# Fitting an antibody to a charged and aromatic surface

How does an antibody grip a surface where charges lie among aromatic rings? This site, on a DUF2314 domain-containing protein from unclassified Caudoviricetes, sets lysine, arginine and glutamate beside tryptophan and phenylalanine. A binder must cover the rings while compensating polar groups for the water they lose.

Target sequence: MLRQKISFINGEEMNRLHPATFEIPSENFRRNVPDGAYVKVGLKKEGEMSERFWAKVTKSRVVDGNIRYEAEVSNDLVFYNYKFGDKIGFGPENVLGYTEN

Starting antibody Fv: VH: EVQLVQSGAEVKKPGSSVKVSCKASGYTKSIYETHWVRQAPGQGLEWIGYIATYADYTKYAQKFQGRVTLTSDKSTSTAYMELSSLRSEDTAVYYCARDISADGIFHVWGQGTTVTVSS VL: DIQMTQSPSSLSASVGDRVTITCRASEHVDNYLSWYQQKPGKVPKLLIYNANASPEGVPSRFSGSGSGTDFTLTISSLQPEDVATYYCQHDFFEPLTFGQGTRLEIK

Folding the sequences together gives this model.
């Protein structure tokens, strides 16, 4: 029996599969999230529950040519063991919602 | 445990506005999405929109875009829905509802606010 | 917008019957589907989320199944207190939408 891995929802993939309904922020916004901004992301485990939540971006960096964000969880999650203030990391492909001001 | 307490019933004339409040008990620092849902007499549930309180982020159903404004006051843990240019078909019970996360799963509902629009 | 269509719109059943209510989404919603119960004169109450998960305190006779576009709420043995209107709701993407409701009565 294979052990399922917890991962972030890939919003780019979801938008590709469901372009008329699963909208995401533009690539430009998703690649240029400023420090202090809130983004919506989600966790999933294949065949099981997903959970979307808000996170505050604290830092961005380039790792092997890819943009990566560090963020602080801004919800106490129900299905996954993450609490307000926990640190997480994700990429532009994982940004499901973003406030532009 | 969180409870949502809404403001009292309103009787309004066509063309006016109404502002309904939704106060959360049980303070937390987490971002909450406060959603608004209405139910006309004898009808089903209709989603209006939400506000993510600390993010000042709003989304509205297209039907209400331009007539609804969602706001919040963090100091009082209160969300507000204002609906303008009222018509008789806006007569409904207006609910606030909340998920702890951002999934649109409404774990908690306010008691409802009846808004009656009549001449 | 994704439309949610419930079937049947109403039904009557006897205490102890197995009751099945279906919900169809006009477009794929994965497992982002919840069921609510609204008893007469009461506010809606969450019964099922993520298509098949139960919150604490919901009787085990309520179960959900399905994914994608076709979903089912089942009451394994109808009780008198289950008289209510039942709504499905997706949260795949905004706007969130509810089914039109299924009114359940006891014969």
């Amino acid at each position: 029996m294979l052990r399922q891995k917890i991962s972030f929802i890939n919003g780019e993939e979801m938008n590709r599969l469901h372009p008329a309904t699963f909208e995401i922020p533009s690539e430009n916004f998703r690649r240029n999230v400023p420090d202090g901004a809130y983004v919506k992301v989600g966790l999933k485990k294949e065949g099981e529950m997903s959970e979307r939540f808000w996170a505050k971006v604290t830092k961005s960096r380039v790792v092997d040519g890819n943009i990566r964000y560090e963020a602080e969880v801004s919800n106490d999650l129900v299905f996954y063991n993450y609490k307000f203030g926990d640190k997480i990391g994700f990429g532009p492909e994982n940004v499901l919602g973003y406030t532009e001001n | 445990e969180v409870q949502l307490v809404q403001s009292g019933a309103e009787v309004k004339k066509p063309g006016s506005s109404v502002k309904v409040s939704c106060k959360a008990s049980g303070y937390t620092k987490s971002i909450y999405e406060t959603h608004w849902v209405r139910q006309a007499p004898g009808q089903g549930l209709e989603w209006i929109g939400y506000i993510a309180t600390y993010a000042d982020y709003t989304k509205y159903a297209q039907k209400f875009q331009g007539r609804v404004t969602l706001t919040s006051d963090k100091s009082t843990s209160t969300a507000y829905m204002e609906l303008s240019s009222l018509r008789s078909e806006d007569t409904a019970v207006y609910y606030c509802a909340r998920d702890i996360s951002a999934d649109g799963i409404f774990h908690v509902w306010g008691q409802g606010t009846t808004v009656t629009v009549s001449s | 917008d994704i439309q949610m269509t419930q079937s049947p719109s109403s039904l009557s059943a006897s205490v102890g019957d197995r009751v099945t209510i279906t919900c169809r989404a006009s477009e794929h919603v994965d497992n982002y589907l919840s069921w609510y119960q609204q008893k007469p004169g009461k506010v809606p109450k969450l019964l099922i989320y993520n298509a098949n998960a139960s919150p604490e305190g919901v009787p085990s006779r309520f179960s959900g199944s399905g994914s994608g576009t076709d979903f089912t709420l089942t009451i394994s043995s109808l009780q008198p207190e289950d008289v209510a209107t039942y709504y499905c709701q997706h949260d795949f993407f905004e706007p969130l939408t509810f089914g039109q409701g299924t009114r359940l009565e006891i014969k």

All structures and outcomes here are computational predictions, and none comes from an assay.

Binder residues are marked HC (heavy chain) or LC (light chain) and numbered sequentially along each chain; unmarked residues belong to the target. Each round alters the best design so far, called the reference, and is compared with it.

## Polar and aromatic contacts across the loops

Q: What happens in round 1, with HC serine 30 to glycine in CDR-H1 and LC phenylalanine 93 to histidine in CDR-L3?

A: Predicted binding is improved, and this becomes the reference. LC His93 gives up packing on Thr21 but stays against Phe22 and Glu23, adding a hydrogen bond to the Glu23 backbone that phenylalanine's ring cannot make. HC residue 30 only grazes the target either way. The new bond is a plausible cause, though neither substitution is tested alone.

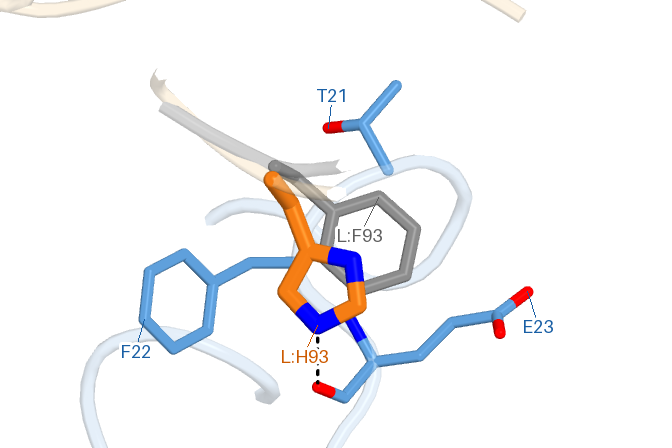
LC phenylalanine 93 to histidine beside Thr21, Phe22 and Glu23, with the old side chain gray, the new one orange and target residues blue. Only one of the repeated predictions is pictured each time, with dashes for its possible hydrogen bonds; only those that persist from model to model count as bonds in the text.

Q: How does round 2 fare, pairing HC tyrosine 57 to arginine in CDR-H2 with LC alanine 53 to asparagine in CDR-L2?

A: The pair is predicted to be harmful. HC Arg57 hydrogen-bonds to the Tyr98 backbone but abandons the tyrosine's packing on Trp54, and the salt bridge from LC Glu94 to Lys40 disappears. LC residue 53 still just brushes Met49. Uncovering Trp54 may cost more than the new bond repays.

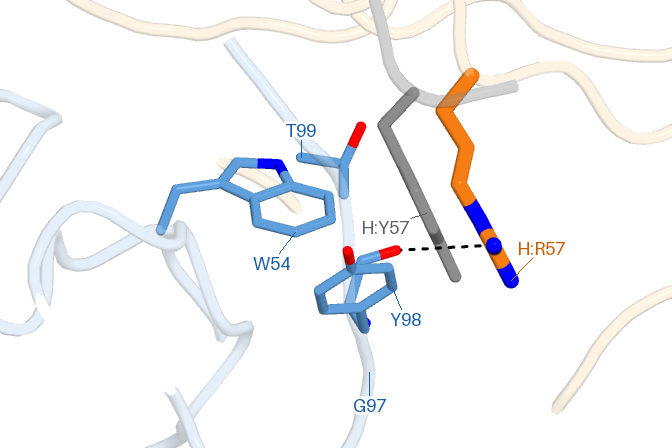
HC tyrosine 57 to arginine near Trp54, Tyr98 and Thr99.

Q: What follows from HC serine 101 to aspartate in CDR-H3 and LC tyrosine 32 to phenylalanine in CDR-L1, in round 3?

A: Predicted binding is reduced. HC Ser101 hydrogen-bonds to Glu51, whereas aspartate puts a negative charge beside that acid. LC Phe32 retains packing on Arg52 but lacks the hydroxyl that bonded to Ser50. Either repulsion or the missing bonds could be responsible.

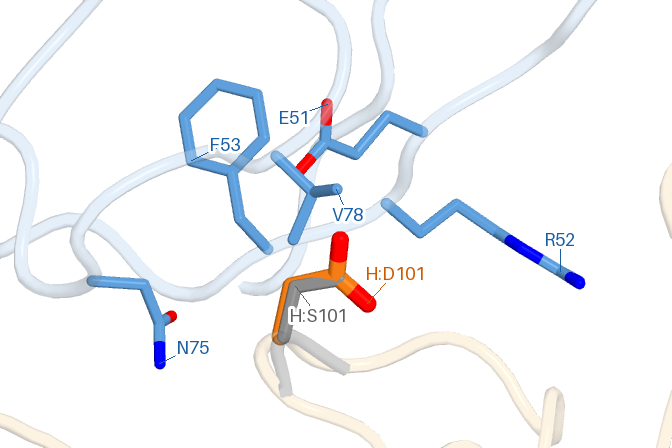
HC serine 101 to aspartate near Glu51, Phe53 and Asn75.

Q: And LC tyrosine 32 to proline, alone, in round 4?

A: This brings a large predicted loss. Proline scarcely reaches Ser50 and leaves Arg52 altogether. HC Ser101 also loses Glu51, and LC His28 loses His18, suggesting that removing the ring or constraining the backbone unsettles the wider interface.

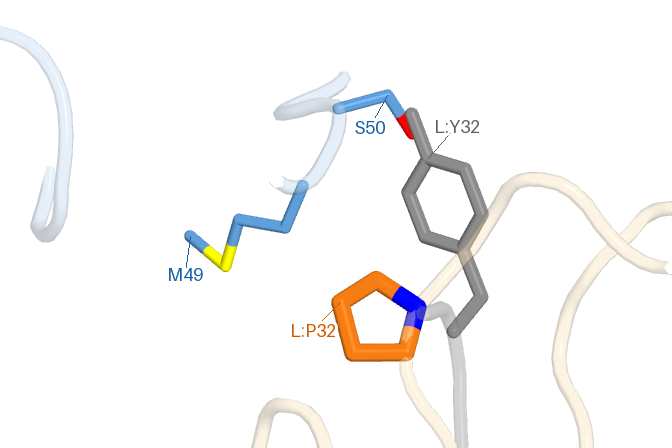
LC tyrosine 32 to proline near Met49 and Ser50, with the old binder laid onto the new pose.

## CDR-L3 and the edge of CDR-H2

Q: What does LC aspartate 91 to asparagine, in CDR-L3, do in round 5?

A: It yields a predicted gain and becomes the reference. The salt bridge to Arg52 goes, while the binder's backbone hydrogen bond to that residue stays. Contacts alone do not explain the gain. Perhaps, with HC Asp103 already pairing with Arg52, a neutral amide is cheaper to bury than another acid.

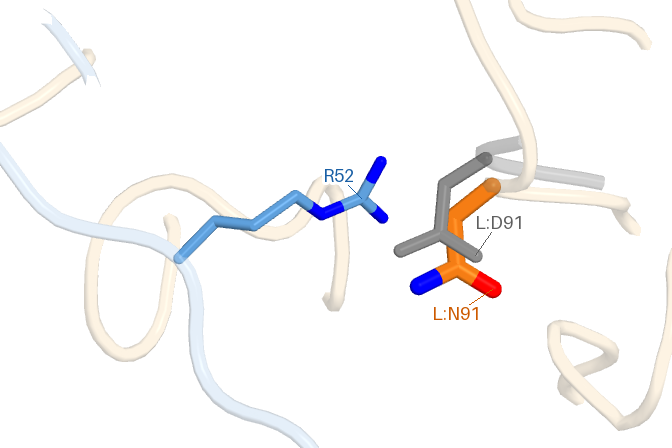
LC aspartate 91 to asparagine beside Arg52.

Q: Round 6 changes HC aspartate 56 to proline in CDR-H2. What results?

A: Predicted binding is essentially unchanged, so the reference stays. The aspartate rests against Asn101, while proline makes no lasting contact. That peripheral touch seems to contribute little.

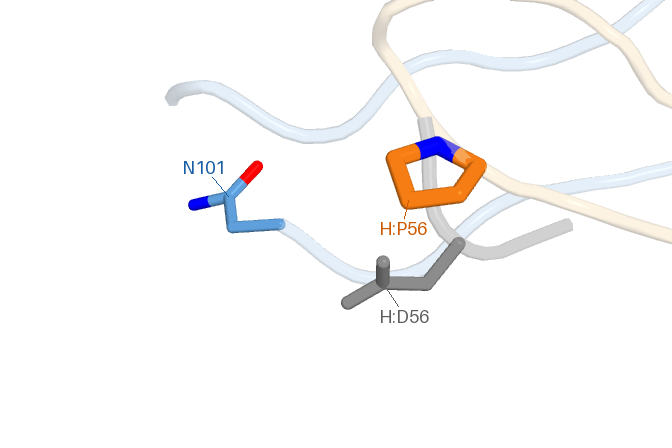
HC aspartate 56 to proline near Asn101.

Q: What about HC aspartate 56 to tryptophan with LC phenylalanine 92 to arginine in CDR-L3, in round 7?

A: The design is inferior by the score. HC Trp56 adds packing on Tyr38 and Thr99. LC Arg92 hydrogen-bonds to His18 and Thr21 but surrenders the phenylalanine's packing on Met14 and Phe22, and the bond from HC Ser101 to Glu51 is lost. Polar bonds may be poor compensation for uncovering that nonpolar patch.

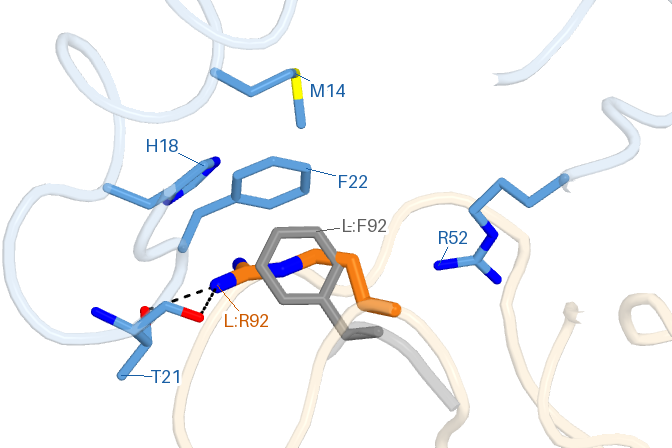
LC phenylalanine 92 to arginine among Met14, His18, Thr21 and Phe22.

Q: Where does round 8 land, with LC aspartate 30 to valine in CDR-L1 and LC phenylalanine 92 to tyrosine?

A: The combination is predicted to be severely damaging. Local changes are modest: LC residue 30 still skims Met14, and LC Tyr92 keeps the ring's contacts except Thr21. Farther away, HC Ser101 leaves Glu51, HC Asp103 sits close to that like charge, and HC Ile31 stops packing on Ser74. The fit may have shifted, but neither substitution can be singled out.

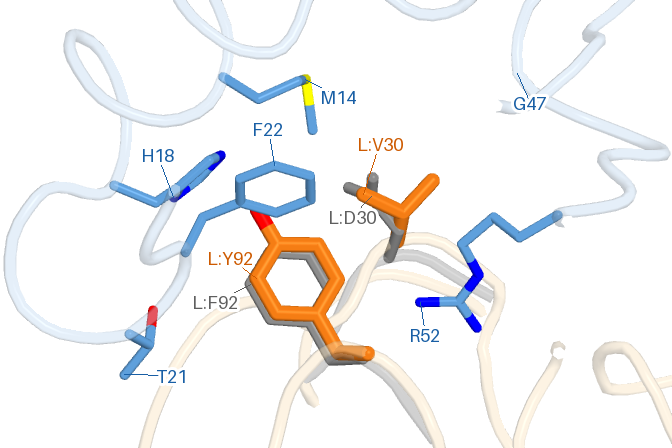
LC phenylalanine 92 to tyrosine and LC aspartate 30 to valine near Met14, His18 and Phe22.

## The strands bearing Lys40 and Arg52

Q: Round 9 combines HC glutamate 33 to isoleucine in CDR-H1 with LC asparagine 50 to arginine in CDR-L2. What is the effect?

A: Predicted binding is greatly reduced. Isoleucine can make neither the glutamate's salt bridge to Lys40 nor its hydrogen bond to Trp54. LC Arg50 stays on Met49 and adds a bond to the Ser50 backbone. Stripping polar partners from Lys40 and Trp54 is the likelier cause, though it is not isolated.

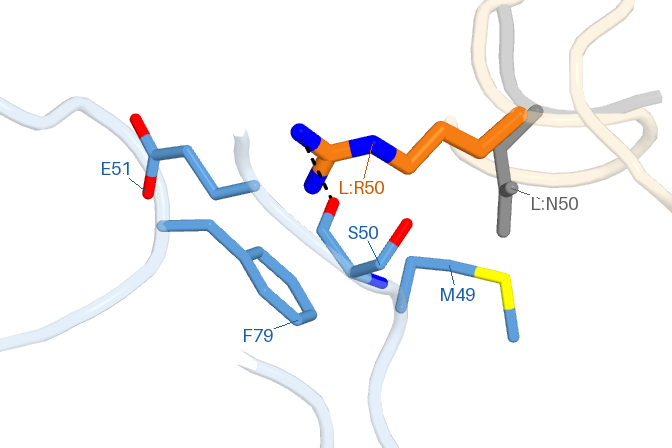
LC asparagine 50 to arginine near Met49, Ser50 and Glu51.

Q: How does HC alanine 102 to leucine, in CDR-H3, perform in round 10?

A: It is predicted to be harmful. Alanine nestles against Lys40 and Phe53, with its backbone hydrogen-bonded to Lys40 and the Arg52 backbone. Leucine loses all this and lies against Glu51 and Phe79 instead. It is probably too bulky to let the backbones meet.

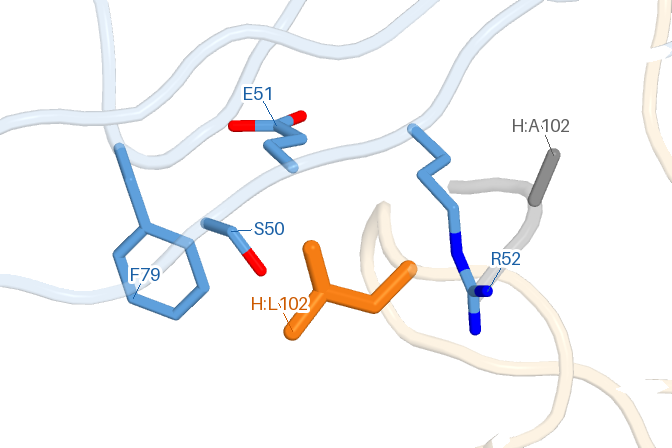
HC alanine 102 to leucine near Glu51, Arg52 and Phe79, with the old binder laid onto the new pose.

Q: And its neighbour, HC aspartate 103 to asparagine, in round 11?

A: The substitution is predicted to be tolerated, without displacing the reference. The salt bridge and packing with Arg52 vanish, but the hydrogen bonds involving either partner's backbone persist. These may matter more than charge pairing, or removing an acid beside Glu51 may offset the loss.

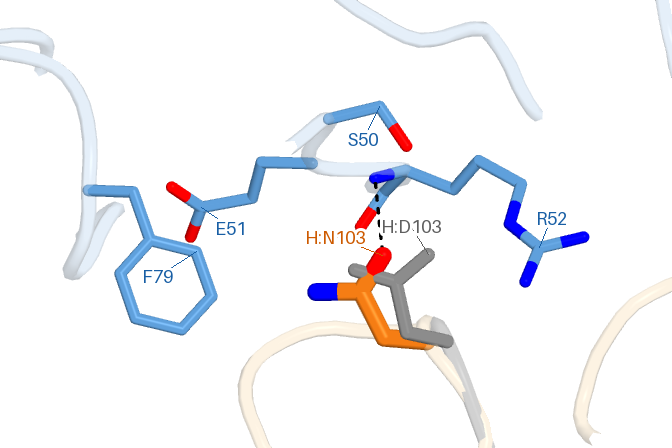
HC aspartate 103 to asparagine beside Glu51 and Arg52.

## The surfaces around Trp54 and Phe22

Q: What comes of HC aspartate 56 to glycine and LC valine 29 to isoleucine in CDR-L1, in round 12?

A: The pair is predicted to be harmless, and the reference stands. Glycine drops the Asn101 contact, as proline did, and LC residue 29 has no persistent target contact in either form.

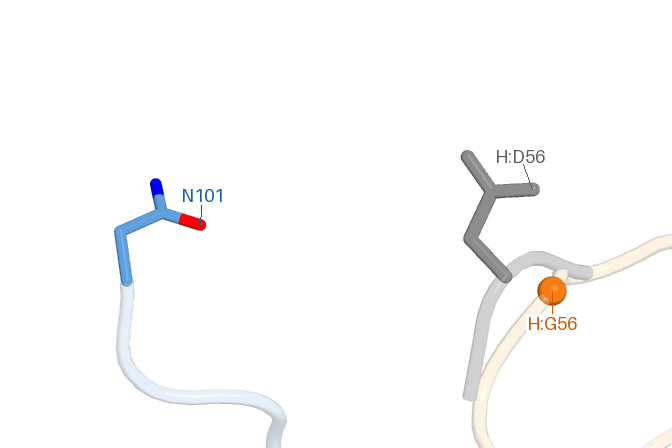
HC aspartate 56 to glycine near Asn101.

Q: What does LC phenylalanine 92 to tryptophan bring in round 13?

A: Predicted binding is about unchanged, and phenylalanine is kept. Tryptophan covers the same Met14, His18, Thr21 and Phe22 and adds a hydrogen bond to Thr21. The patch apparently accepts a larger ring without rewarding the extra bond.

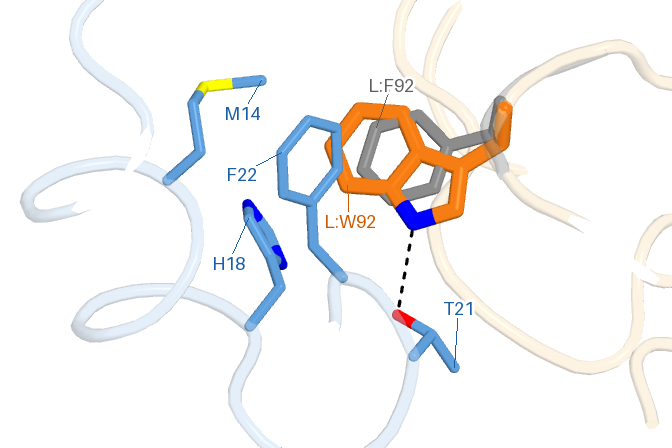
LC phenylalanine 92 to tryptophan against Met14, His18, Thr21 and Phe22.

Q: How do HC isoleucine 31 to methionine in CDR-H1 and HC tyrosine 57 to phenylalanine fare in round 14?

A: They are predicted to be tolerated and are not carried forward. HC Met31 loses packing on Ser74 and a bond to Asn75, while HC Phe57 loses Tyr98. Both still cover Trp54, which may be their more important job.

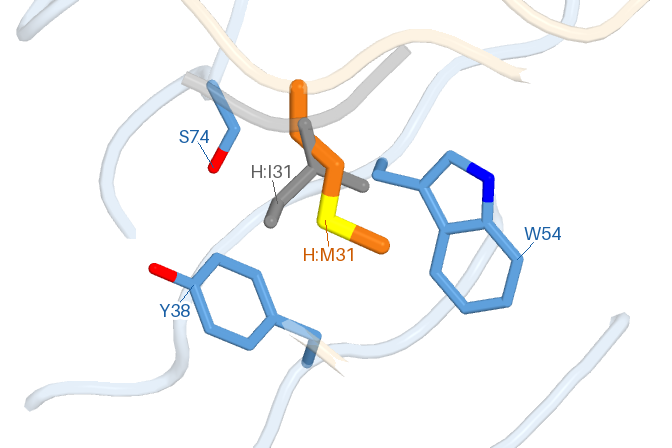
HC isoleucine 31 to methionine near Tyr38, Trp54 and Ser74.

Q: In round 15, what happens when HC alanine 55 to isoleucine in CDR-H2 accompanies HC aspartate 103 to asparagine?

A: The pair is predicted to be advantageous and becomes the reference. Alanine only skirts Thr99 and Asn101, whereas isoleucine packs against Tyr38 and Trp54. HC Asn103 behaves as before, and HC Ser101 replaces HC Ile31 in bonding to Asn75. Since the asparagine alone was neutral, the added nonpolar packing probably supplies the gain, although the substitutions may cooperate.

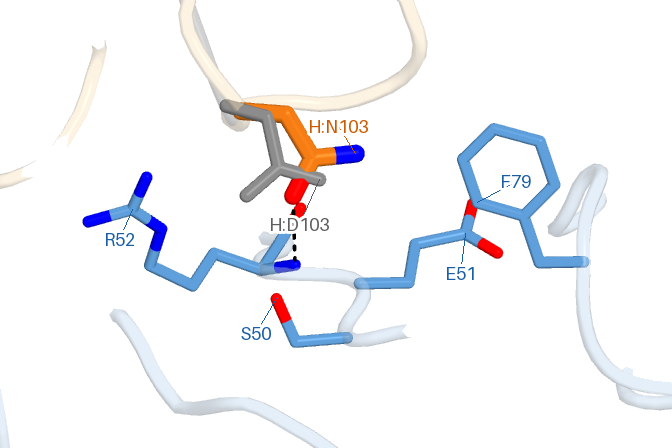
HC aspartate 103 to asparagine next to Ser50, Glu51 and Arg52.

Q: What of round 16, with HC tyrosine 32 to histidine in CDR-H1 and HC alanine 102 to glycine?

A: The result is neutral by the score, so the reference holds. HC His32 largely withdraws from Asn75, and HC Tyr50 loses its bond to Lys40. HC Gly102 sheds packing on Lys40 and Phe53 but bonds to Lys40 through its backbone and, unlike leucine, preserves the backbone pairing with Arg52. Smallness seems to be the requirement.

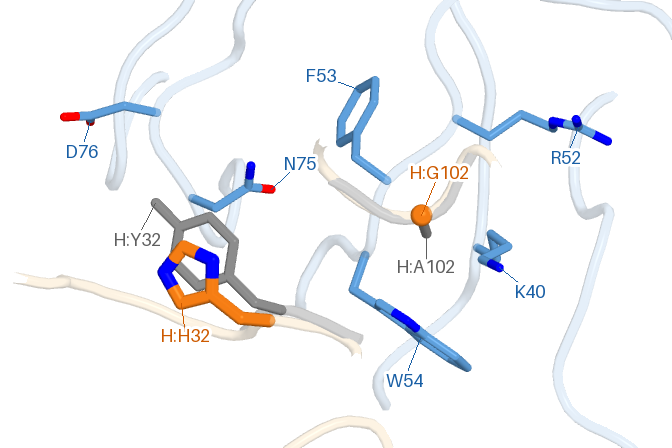
HC alanine 102 to glycine and HC tyrosine 32 to histidine near Lys40, Arg52, Phe53 and Asn75.

Q: How does LC phenylalanine 92 to tryptophan behave on this reference, in round 17?

A: Again predicted binding is effectively unchanged, and phenylalanine stays. The same packing and added Thr21 bond appear, suggesting that either ring serves.

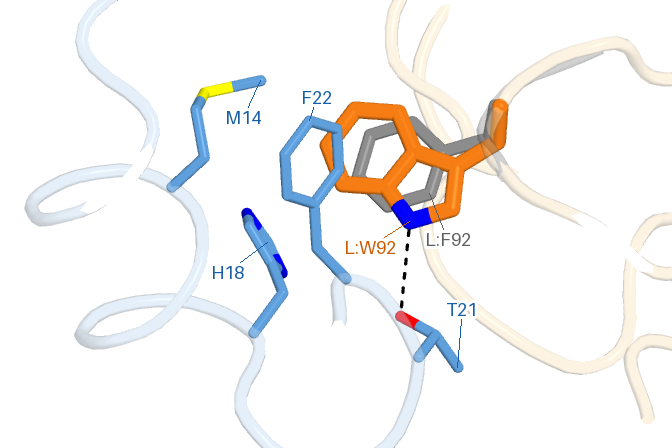
LC phenylalanine 92 to tryptophan beside His18, Thr21 and Phe22.

## The interface as a whole

The best design is that of round 15, carrying HC Gly30, HC Ile55, HC Asn103, LC Asn91 and LC His93. Its predicted binding is greatly improved over the start, and its interface is modelled with confidence.

Final sequence: VH: EVQLVQSGAEVKKPGSSVKVSCKASGYTKGIYETHWVRQAPGQGLEWIGYIATYIDYTKYAQKFQGRVTLTSDKSTSTAYMELSSLRSEDTAVYYCARDISANGIFHVWGQGTTVTVSS VL: DIQMTQSPSSLSASVGDRVTITCRASEHVDNYLSWYQQKPGKVPKLLIYNANASPEGVPSRFSGSGSGTDFTLTISSLQPEDVATYYCQHNFHEPLTFGQGTRLEIK

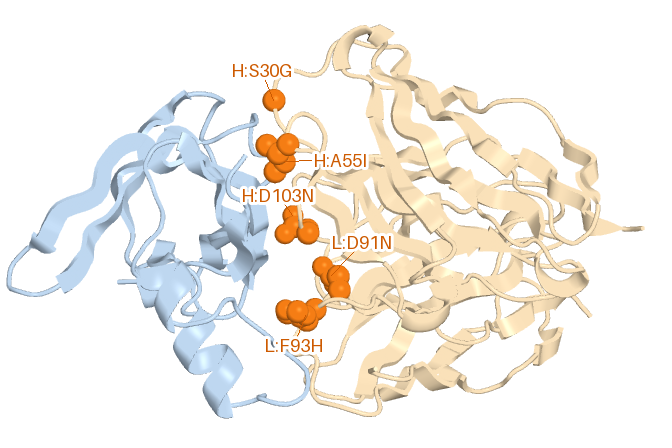
The whole final complex, with the target pale blue, the binder pale orange and side chains that differ from the start as orange spheres.

What does this target want? The predictions favor nonpolar cover for Tyr38 and Trp54, supplied by HC Ile31, HC Ile55 and an aromatic ring at HC position 57. On the other flank, they favor phenylalanine or tryptophan at LC position 92, with LC His93 bonding to the Glu23 backbone.

In the centre, they favor HC Glu33 and LC Glu94 facing Lys40, HC Ser101 beside Glu51, and LC Tyr32 against Arg52. Arg52 appears content with hydrogen bonds from neutral asparagines at LC position 91 and HC position 103, plus backbone pairing with alanine or glycine at HC position 102.

The predictions disfavor bulk at HC position 102 and proline at LC position 32. With less certainty, because the substitutions came in pairs, they also disfavor an acid at HC position 101, losing HC Glu33, arginine at HC position 57, and arginine or tyrosine at LC position 92.